Designing a minibinder against an N-acetyltransferase

The starting design is an 87-residue helical minibinder that lies along the N-terminal stretch of its target, 2,3,4,5-tetrahydropyridine-2,6-dicarboxylate N-acetyltransferase from Bacillota.

Target: MYRIGVAVMGLKNFIPHSIKRYFRLLKLRKKYNNCVISSYLVQNNVKLGQGVGIMRNADIRDGVEIGDYSYVSPNTVIASGTIGKFTSIGYNCQIGMFEHPINYVSTSPNVYSNRNIFGFEETWNEVYKPPYIGNDVWIGSNAVILQGVKIGDGAIVAAGAVVTKDVEPFSIVGGVPAKFIKKRFNNEKIKQLVDLSWWNLSVEEIKRYKSIFESKENWNFIDLQTEH

Starting binder: DDEFDELFDEWAREVERRLRNDMDRNDADERLRRLLRQWGRQFLRRMRRVFRPEVESLDELRRAARESMNAFFDLVDDLLDDYNDDD

Modelled complex:
């Protein structure tokens, strides 16, 4: 009798993790019903724009903001940062991971943090510096983006790159540490894209430029803007 | 024990029926149905491990099984309420 009762009382702690994870995913899909959510690892204090895609096992942590029509591929971790619109983030990226002090005696949060195990005063009071990733950015798979980095609109981060410094708009960078490779376009075309900032246009306004978005290398917005 | 095995098979069928009814009433998708059936099998394995027909009477086992299944379905029902909840 008592042994059987003990087995029954243990049932409340026996809800499988697979069920908890699936219910979390369903709750996220209801909250972000204008997004495509395939990961249960989206924290509560996240801001997702319209049409955002969060793929399986992508881990989006508190304070992260992701703009309209951006996409996060599987297994990527975004620990901090603001991401713009129409940005594509590849597989297995690490963006805005927390850092440790490098010029203190210890690099261990068990020594320097407000939860240290020694009763010390907190000594690491780093100003929070999430990365900023602009609009229409392509971040290749396995890239690392450090805190404090600003990645300009239209930039491309090659796969496997470790970005430690700001990236200019419409620049392609790669390597470890990432270095400048080239601009995507000449200065005239870059100015057109910056002036228009097409990622801020409404869906109907973007459709007006259908022929340009369907073009390959020969696009030019100036011809359309000056016609009457 | 043949009597216990028959009784346990009866309990297994009851768990399967109640789960199917709960899933149907809540319009559960196929992934949720698979997860709940797997949980039901885990619950039944736990009952078979704990219940001892050589020590307990069949009446005691019947009463304990009913209590155990009711407790299990209280948890299932709580989860399925969340499945349909908009909050």
């Amino acid at each position: 009798m008592y042994r059987i009762g003990v087995a029954v009382m243990g049932l409340k702690n026996f809800i499988p993790h697979s069920i908890k994870r699936y219910f979390r995913l369903l709750k996220l899909r209801k909250k972000y019903n204008n997004c495509v959510i395939s990961s249960y690892l989206v924290q509560n204090n996240v801001k997702l724009g319209q049409g955002v895609g969060i793929m399986r096992n992508a881990d989006i942590r508190d304070g992260v903001e992701i703009g309209d029509y951006s996409y996060v591929s599987p297994n990527t971790v975004i620990a901090s940062g603001t991401i713009g619109k129409f940005t594509s983030i590849g597989y297995n990226c690490q963006i805005g991971m927390f850092e440790h002090p490098i010029n203190y005696v210890s690099t261990s949060p068990n020594v320097y943090s407000n939860r240290n195990i020694f009763g010390f005063e907190e000594t690491w009071n780093e100003v929070y510096k999430p990365p900023y990733i602009g609009n229409d950015v392509w971040i290749g798979s396995n890239a690392v983006i450090l805190q404090g980095v600003k990645i300009g609109d239209g930039a491309i981060v090659a796969a496997g790159a470790v970005v430690t410094k700001d990236v200019e708009p419409f620049s392609i960078v790669g390597g470890v540490p990432a270095k400048f490779i080239k601009k995507r376009f000449n200065n005239e075309k870059i100015k057109q894209l910056v002036d228009l900032s097409w990622w801020n246009l409404s869906v109907e306004e973007i459709k007006r430029y259908k022929s340009i978005f369907e073009s390959k290398e020969n696009w030019n917005f100036i011809d359309l803007q000056t016609e009457h | 024990d043949d009597e216990f095995d028959e009784l346990f098979d009866e309990w297994a069928r009851e768990v399967e029926r109640r789960l199917r009814n709960d899933m149907d009433r809540n319009d559960a998708d196929e992934r949720l149905r698979r997860l709940l059936r797997q949980w039901g099998r885990q619950f039944l394995r736990r009952m078979r491990r704990v219940f001892r027909p050589e020590v307990e009477s069949l009446d005691e086992l019947r009463r304990a099984a009913r209590e155990s299944m009711n407790a299990f379905f209280d948890l299932v029902d709580d989860l399925l309420d969340d499945y349909n909840d908009d909050d």

The site is mostly helical and runs from target Ile4 to Lys30. The binder's second helix lays Trp39 against the target loop at Phe14 to Pro16, and Leu32 and Leu35 against target Tyr22. Its third helix stretches from target Ile4 to Phe23 and Leu26.

All structures and binding changes here are computed, not measured at the bench. Each candidate carries a binder mutation and is compared with the parent, the best design so far.

Candidate 1. L32V alters a leucine in the second helix that rests on target Tyr22 and Phe23. The variant is predicted to bind more weakly than the parent. Valine only grazes those rings and target Leu26, and binder Asp29 loses its hydrogen bond to Tyr22. The shorter side chain probably lacks the reach.

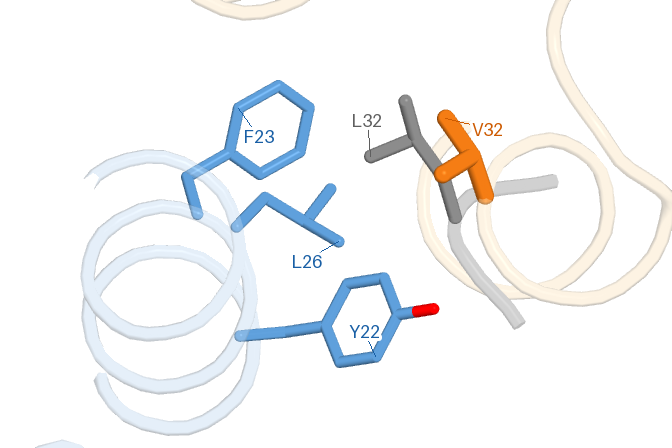
L32V beside target Tyr22, Phe23 and Leu26, with the old side chain gray, the new one orange and target residues blue. Dashes in these pictures mark polar contacts in a single prediction; a bond that most other predictions lack is treated as absent in the text.

Candidate 2. L32M replaces the same leucine, again on target Tyr22 and Phe23. Compared with the parent, it is predicted to reduce affinity. No reliable pose emerges, so contacts cannot explain the loss. Since both a shorter and a more flexible side chain fall short, leucine's shape may matter.

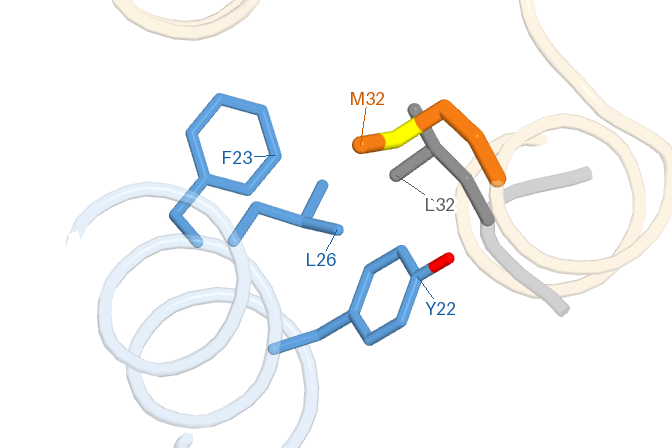
L32M with target Tyr22, Phe23 and Leu26.

Candidate 3. R31Q changes a second-helix arginine that leans on target Tyr22. Per the model, it probably enhances recognition of the target. The binder shifts: Gln31 and Leu32 now meet target Leu26, and Leu35 reaches target Phe23, while several Tyr22 contacts lapse. Shedding a positive charge near a stretch rich in lysine and arginine may help. R31Q is carried forward.

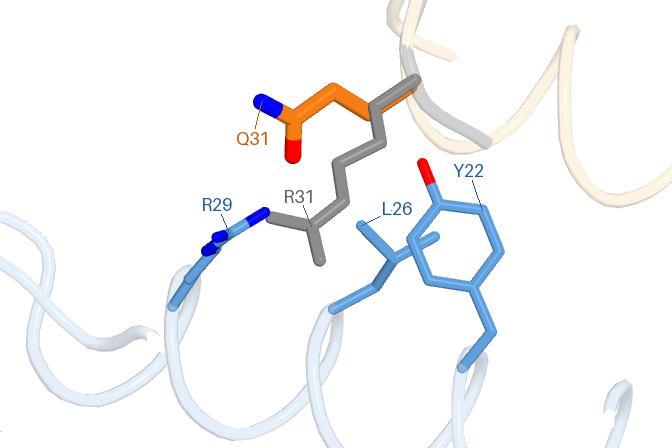
R31Q with target Tyr22, Leu26 and Arg29, the old binder superimposed on the new pose.

Candidate 4. D87N neutralizes the side chain of the binder's C-terminal residue, which has no lasting contact with the target. Weaker binding than the parent's is expected. Asparagine makes no lasting contact either, although binder Gln31 and Leu32 move from target Leu26 back to Tyr22. Nothing at the mutated position explains the result.

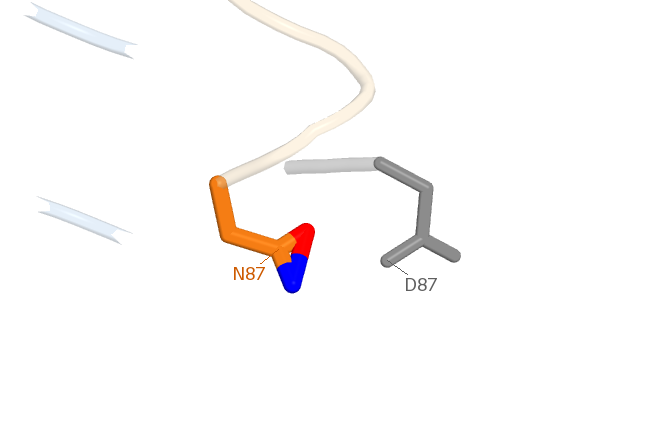
D87N, with the old binder superimposed on the new pose and no target residue near enough to draw.

Candidate 5. A64V enlarges a third-helix alanine that sits against target Ile4. It is predicted to reduce affinity sharply, and the model cannot place the binder with confidence. A plausible reason is that a branched side chain crowds a tight spot.

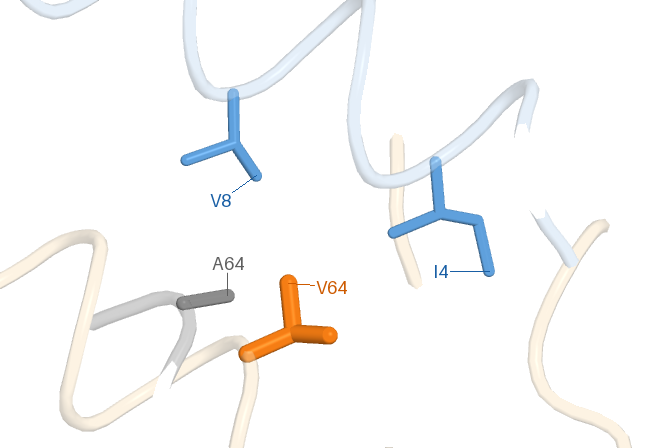
A64V with target Ile4 and Val8.

Candidate 6. L80F replaces a third-helix leucine that makes no consistent contact with the target. Per the model, recognition probably improves. Phe80 reaches target Phe23, while binder Asp29 and Gln31 return to target Tyr22. The larger ring likely bridges a gap that leucine leaves open, adding aromatic packing. The parent becomes R31Q+L80F.

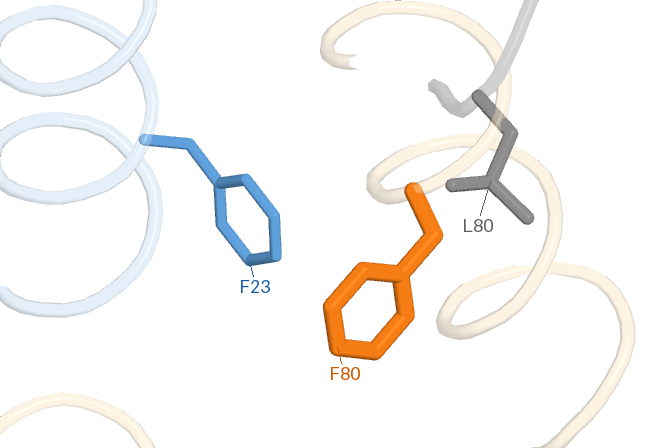
L80F with target Phe23.

Candidate 7. L79S puts a small polar residue in place of the neighboring leucine, which lies against target Phe23. The variant is expected to bind far more weakly than the parent. It has no trustworthy pose, but serine would likely remove much of the nonpolar cover from that ring.

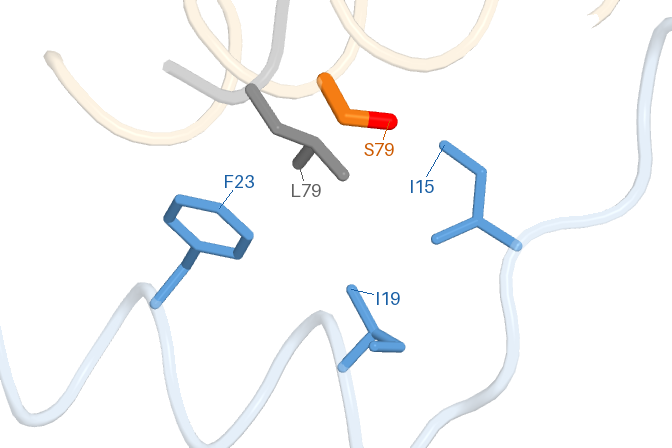
L79S with target Ile15, Ile19 and Phe23, the variant superimposed on the earlier design's pose.

Candidate 8. Y83L changes a tyrosine near the end of the third helix that touches target Phe23, Leu26 and Lys27. It is predicted to enhance affinity. Leucine keeps all these partners, and a backbone hydrogen bond to target Lys30 appears. The more compact side chain may let the helix end settle closer. The parent is now R31Q+L80F+Y83L.

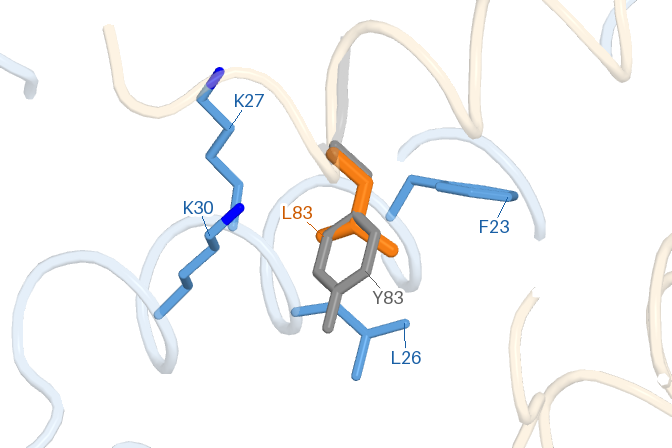
Y83L with target Phe23, Leu26, Lys27 and Lys30.

Candidate 9. D87N is tried on this newer parent, where the terminal aspartate still has no stable partner. Per the model, it probably leaves recognition intact, and it is not kept. Asn87 merely brushes target Lys27. The contrast with candidate 4 suggests that a mutation's effect can depend on its background.

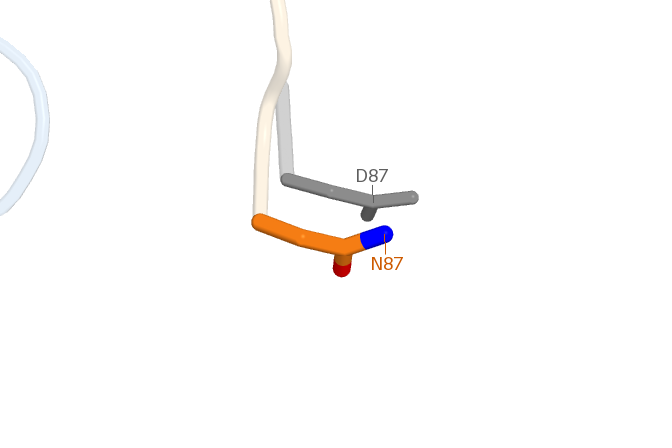
D87N, with no target residue near enough to draw.

Candidate 10. D29F replaces a loop aspartate that lies against target Tyr22 and hydrogen-bonds to it. Much weaker binding than the parent's is expected. Phenylalanine finds no lasting partner, the binder shifts, and its Trp39 loses touch with target Ile15. The carboxylate probably helps position this loop through a bond that a phenyl ring cannot make.

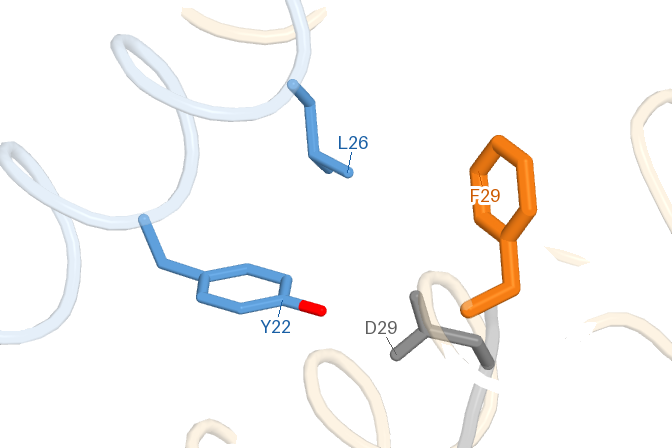
D29F with target Tyr22 and Leu26.

Candidate 11. V55A trims a loop valine that has no regular contact with the target. It is predicted to preserve affinity, and the parent stays. Alanine is likewise unengaged. Binder Glu56 leaves target Ile4 at no evident cost, so that contact seems dispensable.

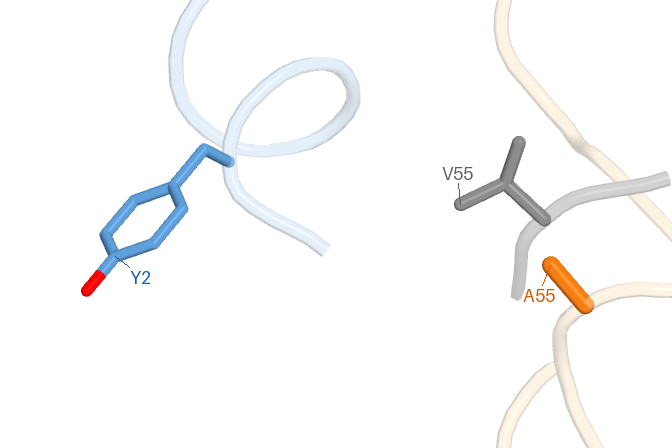
V55A with target Tyr2.

Candidate 12. L35V shortens a second-helix leucine that presses on target Tyr22. Per the model, it probably impairs recognition severely. Valine touches target Ile19 instead, and binder Asp29 no longer rests against Tyr22. Hydrophobicity alone seems insufficient without the length to reach the tyrosine.

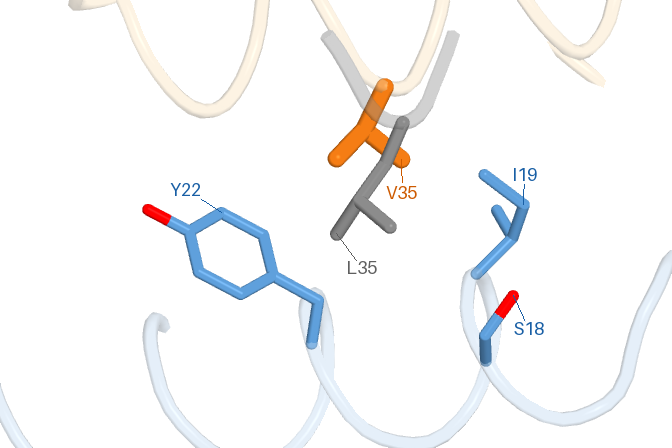
L35V with target Ser18, Ile19 and Tyr22.

Candidate 13. L35D places a charge at the same position, where leucine meets target Tyr22. The variant is predicted to bind more weakly than the parent. Aspartate makes only glancing contact with target Ile19 and Tyr22, again suggesting that leucine's packing on the ring matters. The contacts do not explain why valine fares even worse.

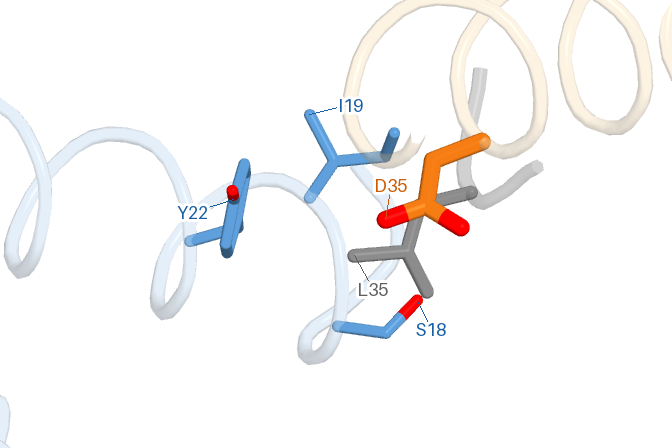
L35D with target Ser18, Ile19 and Tyr22.

Candidate 14. N84R changes a third-helix asparagine that has a backbone hydrogen bond with target Lys30. Affinity is predicted to hold level, so the parent stands. Arginine retains the bond, as one might expect of a backbone interaction, while contacts around target Ile4 rearrange without net benefit.

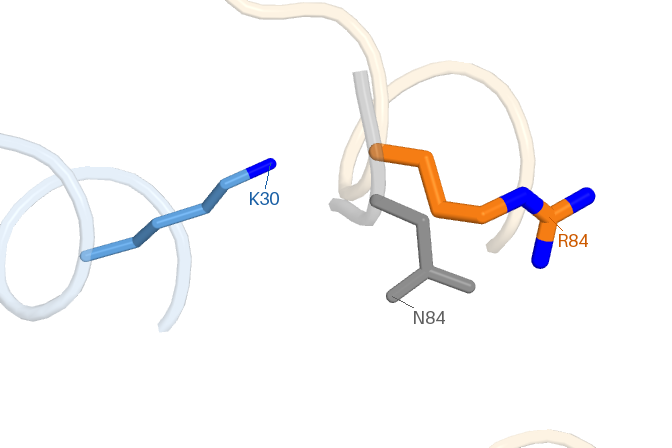
N84R with target Lys30.

Candidate 15. D85S alters a tail aspartate that only skims target Lys27 and Lys30. Per the model, recognition is probably unchanged, and the mutation is set aside. Serine hydrogen-bonds to Lys27, but binder Asp86 loses its salt bridge with Lys30. The gain and loss may cancel.

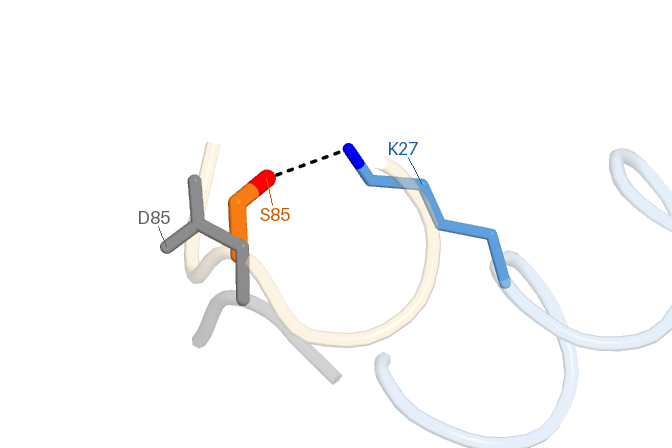
D85S with target Lys27.

Candidate 16. Q31H replaces the glutamine introduced earlier, which now rests on target Tyr22. The variant is expected to bind on par with the parent, which is retained. Histidine makes the same contact, suggesting that either polar, largely uncharged side chain serves here.

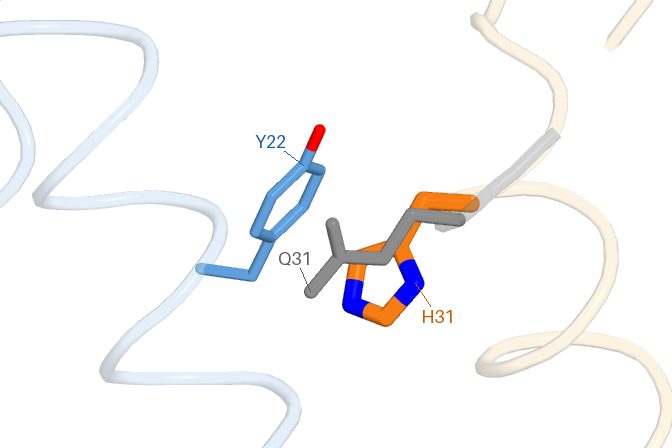
Q31H with target Tyr22.

Candidate 17. A64G removes the methyl group that touches target Ile4. Compared with the parent, it is predicted to preserve affinity, and it is not adopted. Glycine hardly reaches target Ile4 and Val8. Together with A64V, this suggests that staying small matters more here than the contact itself.

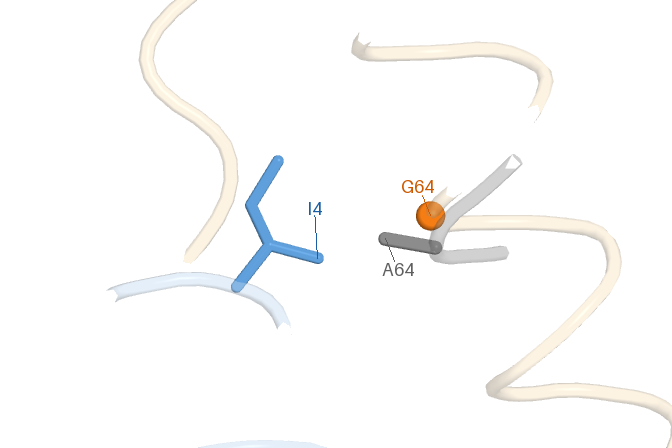
A64G with target Ile4.

The best design overall is R31Q+L80F+Y83L. It is predicted to bind far better than the starting design, with a confidently modelled interface.

Final binder: DDEFDELFDEWAREVERRLRNDMDRNDADEQLRRLLRQWGRQFLRRMRRVFRPEVESLDELRRAARESMNAFFDLVDDLFDDLNDDD

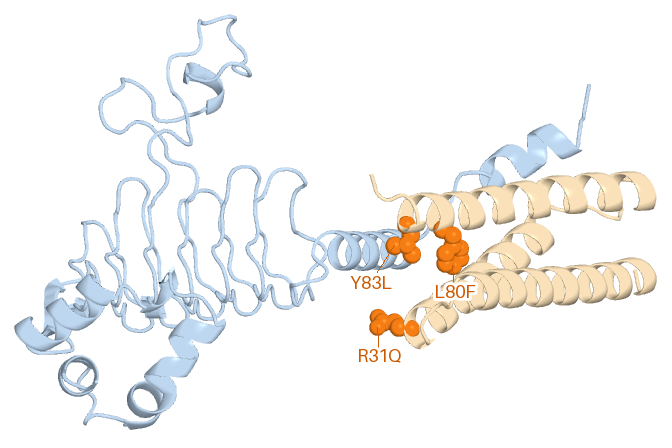
The whole final complex, with the target pale blue, the binder pale orange and the side chains that differ from the start as orange spheres.

The predictions favor a binder that closely covers target Tyr22 and Phe23. Around Tyr22, they favor leucine at binder positions 32 and 35, a hydrogen-bonding aspartate at 29, and glutamine or histidine at 31, where arginine appears less suitable. Around Phe23, they favor a hydrophobic cluster of binder Leu79, Phe80 and Leu83. Binder Trp39 spans the target loop at Phe14 to Pro16 and hydrogen-bonds to its backbone, though no candidate tests its importance.

At the edges, the predictions favor alanine or glycine at binder position 64, opposite target Ile4. They tolerate the mutations tried at 55, 84 and 85, and give mixed results at 87. They disfavor shortening the leucines at 32 and 35, making 35 or 79 polar, trading Asp29 for a nonpolar ring, and adding bulk at 64.